# Fitting a nanobody to a bacterial target, swap by swap

The starting design is a nanobody that sets all three of its binding loops, the CDRs, against a bacterial protein annotated as 1-deoxy-D-xylulose-5-phosphate synthase, possibly a single domain of it. Every structure and binding effect here, however believable, is computed rather than measured.

Target: METDKSPEAFKLARSKIMYIEDKSEGIDGSARIGRVFFSKSGKTLYYRGRKFQSLKGRGFKANYFDVETGNHFWISGPRKDKNDRLHGGNQGVEIDQDVYEEYVEYTSS

Starting nanobody: QVQLQESGGGLVQPGGSLRLSCAASGRTFLPIAMGWFRQAPGKGREFVASIEVDDGSTDYTDSVKGRFTISRDNAKNTMYLQMNNLKPEDTATYYCARLDLVYNRYSNRLQDHWGQGTQVTVSS

In silico complex, binder last:
């Protein structure tokens, strides 16, 4: 076991580019491609000031909920074909500026 | 914007105890993790203990396991380090640190914040 950890230990929080869809107003709510951070245990996802935890299979076309509001979300790895909505296509999906180049590279490979 | 203020340091005999506190003030972002680091004269800053905000899980450097306990007030924005059975090698300036998620319209990122430090001296 490491006997000493550097200050960068906090900066080892895992992150991934994810598809994030707000289900609070129906199936085709607002959706984004953005960088999601994970707690050390992986139980909590963080995105744009929100905390998410798994619905553990109890959601209707949703897999996570916002801990503060209870609103349901769909959060998953983005598809290479860009058809992340369950009805197909990518209509109304916004791409966060800080992940744009990484996402374009991912979907072009 | 976020300011962290340590308190509770001092001079103590070997085997004694101290409790450090870290209070946060100013604009609040979303805290992810909090922790304590220390720096002895002529040495680099080293990790001591951390606590995850989401589930309260903790981590410690080996030399303090069983002697130090990190905790967080349920009322929030205050973190503690209970230091028991203190030894001369624990002498250092202790810094609290906090990792926040900071975001705007176009991005979100992690940012660390540091306190000014509090001195702990364990005299032999």
């Amino acid at each position: 076991m490491e006997t000493d950890k550097s200050p960068e230990a906090f900066k080892l929080a895992r992150s991934k580019i994810m598809y994030i869809e707000d289900k609070s107003e129906g199936i085709d709510g607002s959706a984004r491609i953005g960088r999601v951070f994970f707690s050390k245990s992986g139980k909590t996802l963080y995105y744009r000031g929100r905390k998410f935890q798994s619905l553990k299979g109890r959601g209707f076309k949703a897999n996570y909920f916002d801990v503060e509001t209870g609103n349901h979300f769909w959060i998953s790895g983005p598809r290479k074909d860009k058809n992340d909505r369950l009805h197909g296509g990518n209509q109304g999906v916004e791409i966060d500026q800080d992940v744009y180049e990484e996402y374009v590279e991912y979907t072009s490979s | 914007q976020v300011q962290l203020q340590e308190s509770g340091g001092g001079l103590v005999q070997p085997g004694g105890s101290l409790r450090l506190s870290c209070a946060a003030s100013g604009r609040t972002f979303l805290p992810i993790a909090m922790g304590w680091f220390r720096q002895a004269p002529g040495k680099g800053r080293e990790f001591v203990a951390s606590i995850e905000v989401d589930d309260g899980s903790t981590d410690y450097t080996d030399s303090v396991k069983g002697r130090f306990t990190i905790s967080r007030d349920n009322a929030k924005n205050t973190m503690y380090l209970q230091m028991n059975n203190l030894k001369p090698e624990d002498t250092a300036t202790y810094y609290c640190a906090r990792l926040d998620l900071v975001y705007n319209r176009y991005s979100n990122r992690l940012q660390d914040h540091w306190g000014q430090g509090t001195q702990v001296t364990v005299s032999s």

Numbering runs sequentially along each chain, with no antibody scheme. The binder's L30, I32, L101 and L110 cover a patch of strands bearing target F37, Y46 and Y47, while its A33, F37, A97 and L99 gather around F10 on a target helix. CDR2 faces the polar target residues S39, K40 and T44, and CDR3 extends to R35, R48, Q97 and D98.

Every swap is made in the binder, on the best design so far, called the reference.

## 1. A33L

Computed binding holds about level with A33L. This CDR1 alanine rests against target F10, and leucine does the same without finding another partner. Extra hydrocarbon alone seems to add little, so the starting design remains the reference.

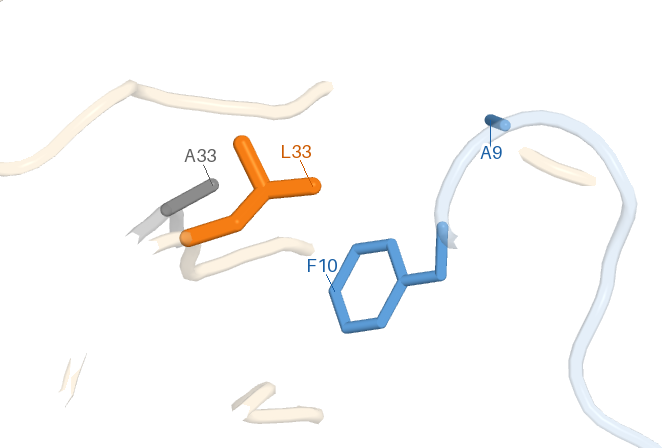
A33L beside target A9 and F10, with the old side chain in gray, the new one in orange and target residues in blue. The close-ups each come from a single predicted structure, whose polar contacts are dashed; the description keeps to bonds found in a majority of the models.

## 2. D55E

With D55E, predicted affinity increases. The CDR2 aspartate only grazes target S41, whereas glutamate hydrogen-bonds to S39, S41 and T44, including the T44 backbone. One extra methylene probably brings the carboxylate within reach of this cluster of hydroxyls.

Next door, binder D54 leaves target S39 and T44 for a hydrogen bond with Y46 and a salt bridge with K51. D55E joins the reference.

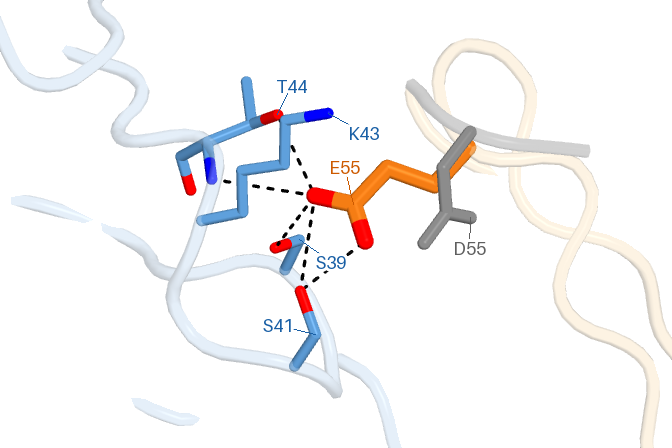
D55E among target S39, S41, K43 and T44.

## 3. A33K

A33K is favored by the calculation. Lysine keeps alanine's contact with target F10, adds a salt bridge to D4, and hydrogen-bonds to the backbone of T3, F10 and L12. In the binder framework, F37 gains target S6 and F47 gains D4.

Since leucine made little difference here, the benefit likely comes from the charged tip, carried past the ring on a long hydrocarbon stem. The swap is kept.

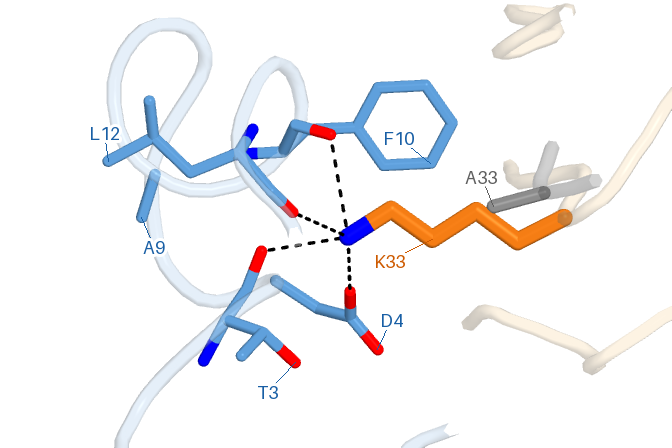
A33K with target T3, D4, A9, F10 and L12.

## 4. Y103H

The Y103H variant is far less likely to bind, by the model. The CDR3 tyrosine lies against target R48 and G49, but with histidine the nanobody cannot be placed reliably. Histidine has a smaller, more polar ring, though the old contacts do not explain so large a drop. The reference stands.

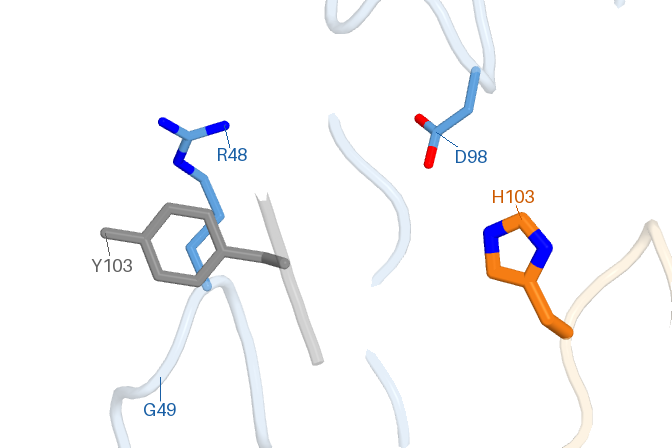
Y103H laid onto the reference pose, near target R48, G49 and D98.

## 5. G35F

Computed binding goes down sharply with G35F. This CDR1 glycine just brushes target F10. Phenylalanine meets target A9 instead, and the nanobody shifts. Binder K33 loses its D4 salt bridge and its hold on F10, and new CDR3 contacts do not compensate. The ring probably takes up room the target helix needs, and glycine stays.

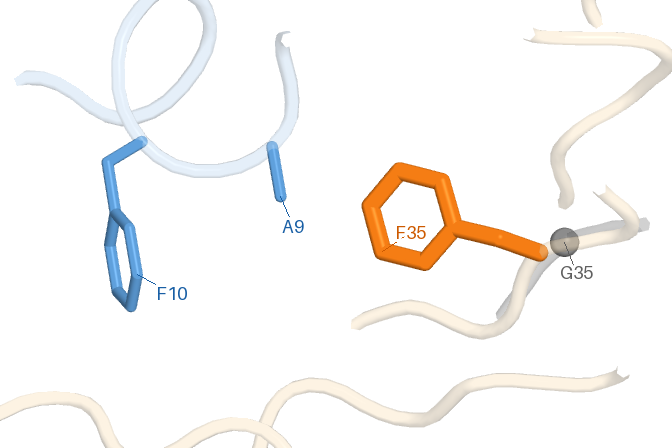
G35F next to target A9 and F10.

## 6. D54S

D54S is strongly disfavored by the calculation. The CDR2 aspartate touches target Y46 and K51, with a hydrogen bond to the first and a salt bridge to the second. The serine variant has no dependable placement and is dropped. Serine may be too small to engage those neighbors.

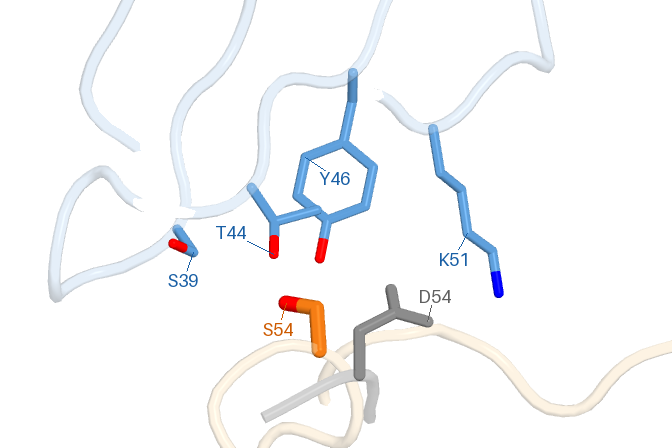
D54S overlaid on the reference pose, with target S39, T44, Y46 and K51.

## 7. E55G

Predicted affinity decreases steeply with E55G. Glycine has no side chain to replace glutamate's hydrogen bonds to target S39, S41 and T44, and the model finds no convincing complex. That suggests this polar network anchors CDR2. The reference keeps E55.

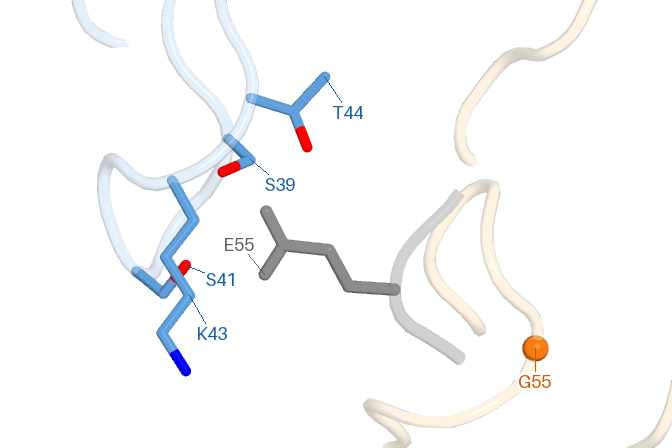
E55G laid onto the reference pose, by target S39, S41, K43 and T44.

## 8. N108S

The N108S variant is far inferior by the score. In CDR3, the asparagine side chain hydrogen-bonds to the backbone of target R35 and R48, while its own backbone bonds to D98. With serine, the binding arrangement becomes uncertain. A short hydroxyl presumably cannot span the gap as the amide does, and N108 stays.

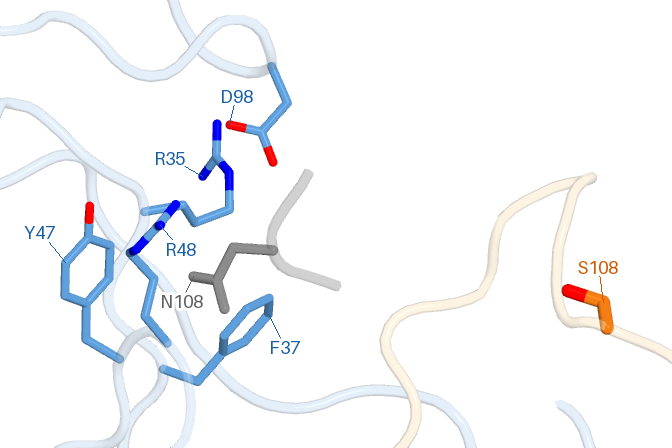
N108S overlaid on the reference pose, with target R35, F37, Y47, R48 and D98.

## 9. I32M and N108Q

Together, I32M and N108Q send computed binding far down. Binder I32 leans on target Y46 and N108 links R35 to R48, but the variant gives no trustworthy structure for comparison. Glutamine may hold its amide too far out, although neither swap can be blamed separately. The pair is set aside.

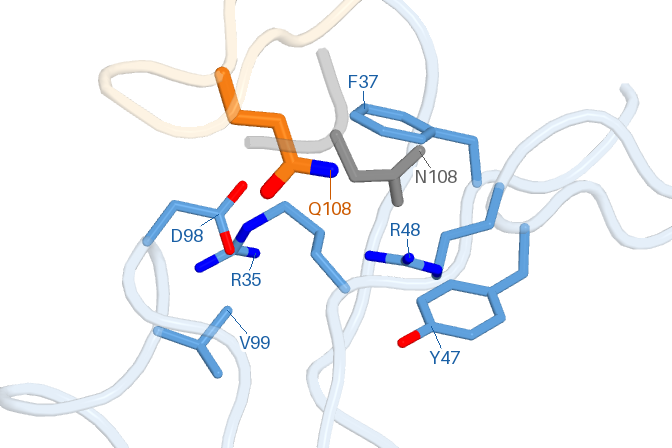
N108Q laid onto the reference pose, amid target R35, F37, Y47, R48, D98 and V99.

## 10. L110S

By the model, L110S makes the nanobody much less likely to bind. This CDR3 leucine nestles against target L12, A13 and F37, all nonpolar. Small, polar serine would cover them poorly, which may be why the variant finds no well-defined position. Leucine is retained.

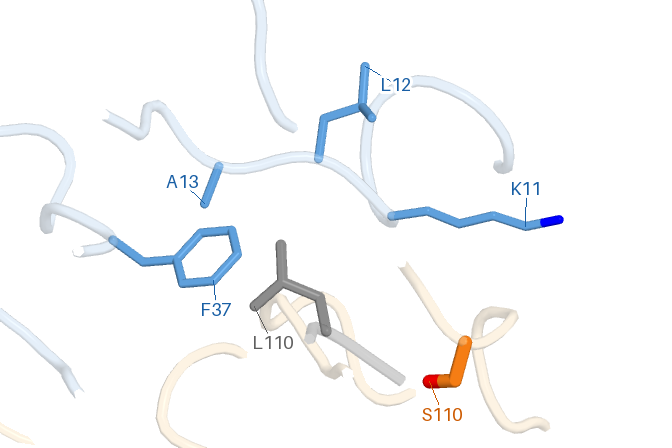
L110S overlaid on the reference pose, near target K11, L12, A13 and F37.

## 11. Y103H and D112L

The combination of Y103H and D112L is superior by the score. Histidine keeps tyrosine's contact with target R48 but not G49. Further along CDR3, aspartate touched target K11, while leucine settles against F10, a natural partner for a greasy side chain. A few contacts lapse, including binder L99 with F10.

Y103H alone fared badly on this same reference, so D112L accounts for the turnaround, perhaps by covering F10 better. Whether histidine helps at all is unknown. Both swaps carry forward.

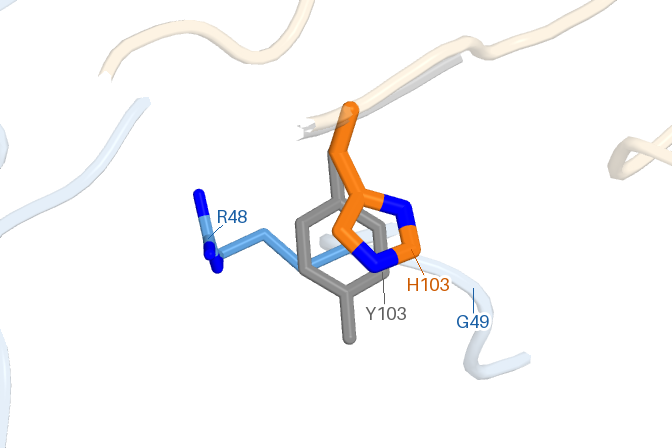
Y103H beside target R48 and G49.

## 12. N108S on the current reference

Predicted affinity decreases with N108S, though less severely than before. This time the complex can be inspected. Serine preserves the backbone hydrogen bond to target D98 but loses the bonds to R35 and R48 and the contact with Y47. Binder L101 also leaves Y47, and binder N104 releases R48. The asparagine appears to organize its neighbors, and it stays.

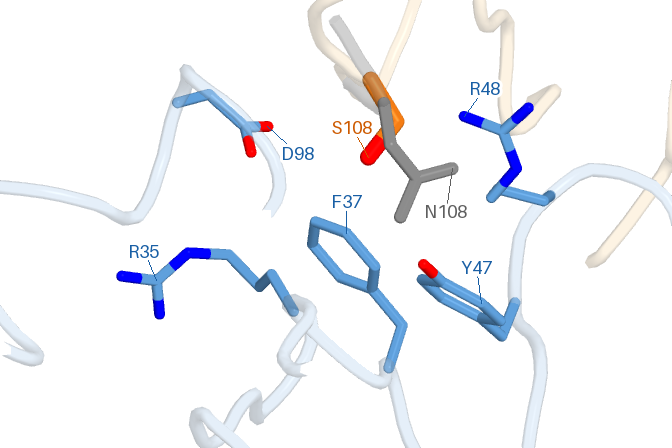
N108S with target R35, F37, Y47, R48 and D98.

## 13. E52Y and H103L

The calculation disfavors E52Y paired with H103L. In CDR2, tyrosine still touches target K40 but trades glutamate's hydrogen bond to that backbone for one to D4. Leucine contacts target R48, as histidine did.

Binder D59 gains a salt bridge to target K5, but E55 loses its bonds to target T44, and N104 its bond to R48. Those losses may outweigh the gains, with either swap responsible. Neither is kept.

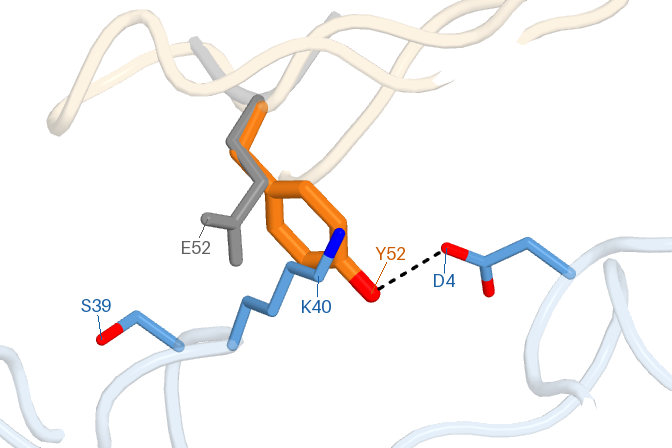
E52Y near target D4, S39 and K40.

## 14. I32M, V53W and D54Y

Computed binding goes up when I32M, V53W and D54Y arrive together. Methionine sits on target Y46 like isoleucine before it, and neither residue at binder position 53 makes a consistent target contact. Tyrosine gives up aspartate's Y46 hydrogen bond and K51 salt bridge to lie against target K51 and V67. Binder D59 and Y60 also engage target K5.

Broad surface contact plausibly substitutes for charge pairing, but no single swap can take the credit. All three enter the reference.

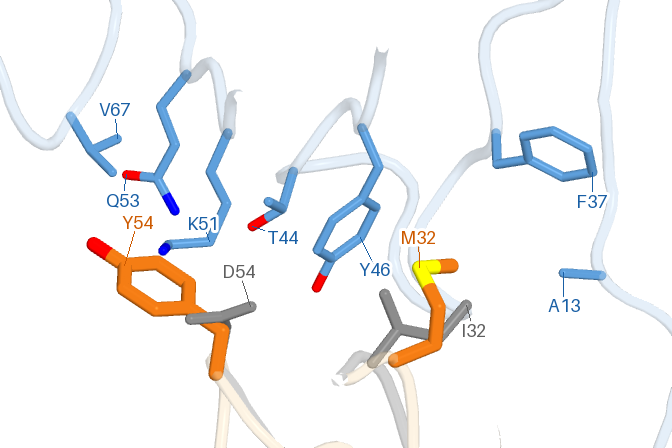
D54Y and I32M with target A13, F37, T44, Y46, K51, Q53 and V67.

## 15. G35F on the current reference

Here G35F is inferior by the score. Where glycine skimmed target F10, phenylalanine presses on L12. The nanobody shifts again, and binder K33 again loses its D4 salt bridge and F10 contacts. The same disruption in two backgrounds points to crowding, and the reference is unchanged.

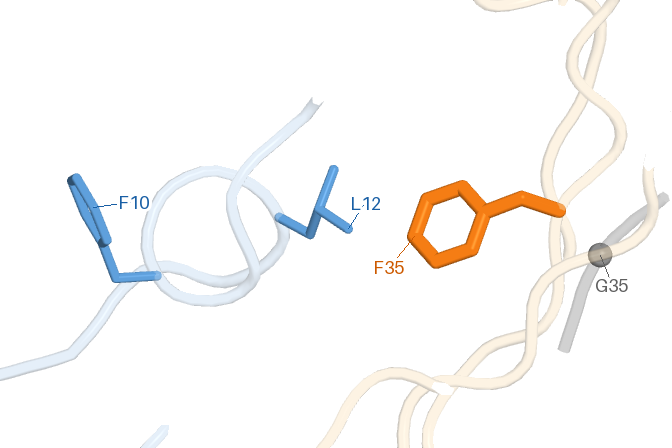
G35F beside target F10 and L12.

## 16. N104W

N104W brings a large decrease in predicted affinity. The CDR3 asparagine bonds to target R48 through its own backbone, while tryptophan makes no lasting target contact. Over in CDR1, L30 loses target Y46 and G49, and K33 loses its bond to L12. The bulky ring may reshape the loop and disturb the wider fit. The swap is discarded.

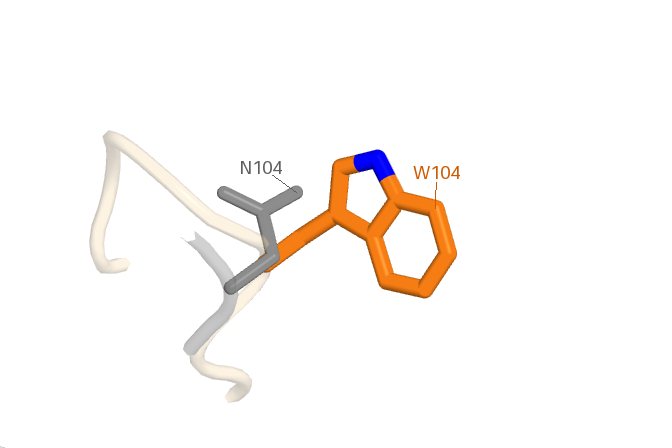
N104W, with no target residue close enough to draw.

## 17. Y54F

The Y54F variant is about as likely to bind as the reference, by the model. Phenylalanine retains the contacts with target K51 and V67 and adds T44. The hydroxyl therefore looks dispensable, though the reference keeps its tyrosine.

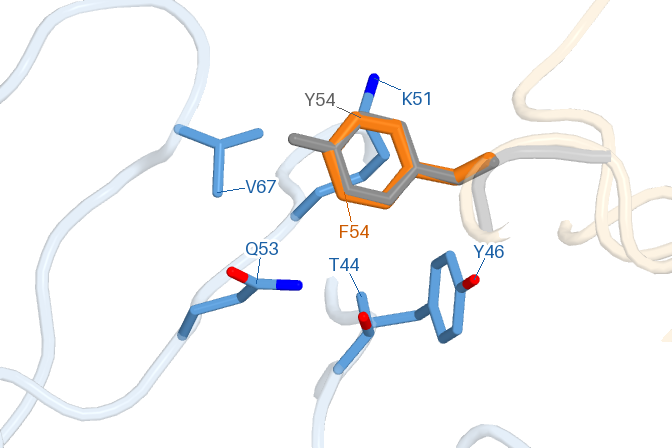
Y54F among target T44, Y46, K51, Q53 and V67.

## 18. Y106H

Y106H leaves computed binding essentially unchanged. Like the CDR3 tyrosine, histidine rests on target Q97, and it adds a side-chain hydrogen bond there, plus backbone bonds to Q97 and D98. Meanwhile, target D4 loses its salt bridge with binder K33 and its contact with F47. Gains and losses may cancel, and Y106 stays.

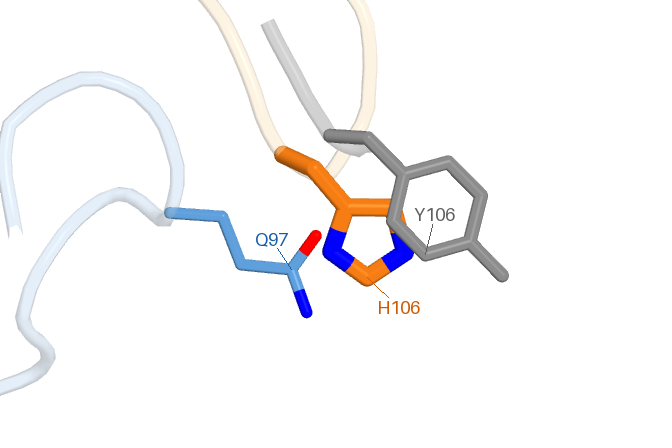
Y106H against target Q97.

## The final design

The best design is variant 14, which carries I32M, A33K, V53W, D54Y, D55E, Y103H and D112L. It is far superior to the start by the score, and its interface is predicted with confidence.

Final nanobody: QVQLQESGGGLVQPGGSLRLSCAASGRTFLPMKMGWFRQAPGKGREFVASIEWYEGSTDYTDSVKGRFTISRDNAKNTMYLQMNNLKPEDTATYYCARLDLVHNRYSNRLQLHWGQGTQVTVSS

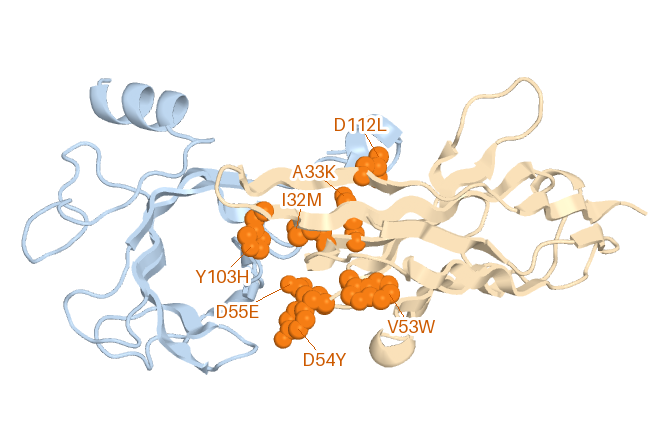
The whole final complex, with the target in pale blue, the binder in pale orange and side chains that differ from the start as orange spheres.

## What this target wants from a binder

The predictions favor polar side chains whose reach matches their partners. Binder position 55 suits glutamate, which spans target S39, S41 and T44. Position 33 suits lysine, which lies along target F10 and reaches D4 and nearby backbone. Position 108 suits asparagine, bridging the backbone of target R35 and R48.

Around these anchors, the model favors nonpolar cover: leucine at binder 110 against target L12, A13 and F37, and leucine at 112 against F10, at least alongside binder H103. In the final setting, either tyrosine or phenylalanine at 54 serves against target K51 and V67, and 106 accepts tyrosine or histidine.

The calculations argue against trimming binder positions 54, 55, 108 or 110 to very small residues, and against bulky rings at 35 or 104. Position 103 calls for care, since histidine there is strongly disfavored alone yet accepted with leucine at 112.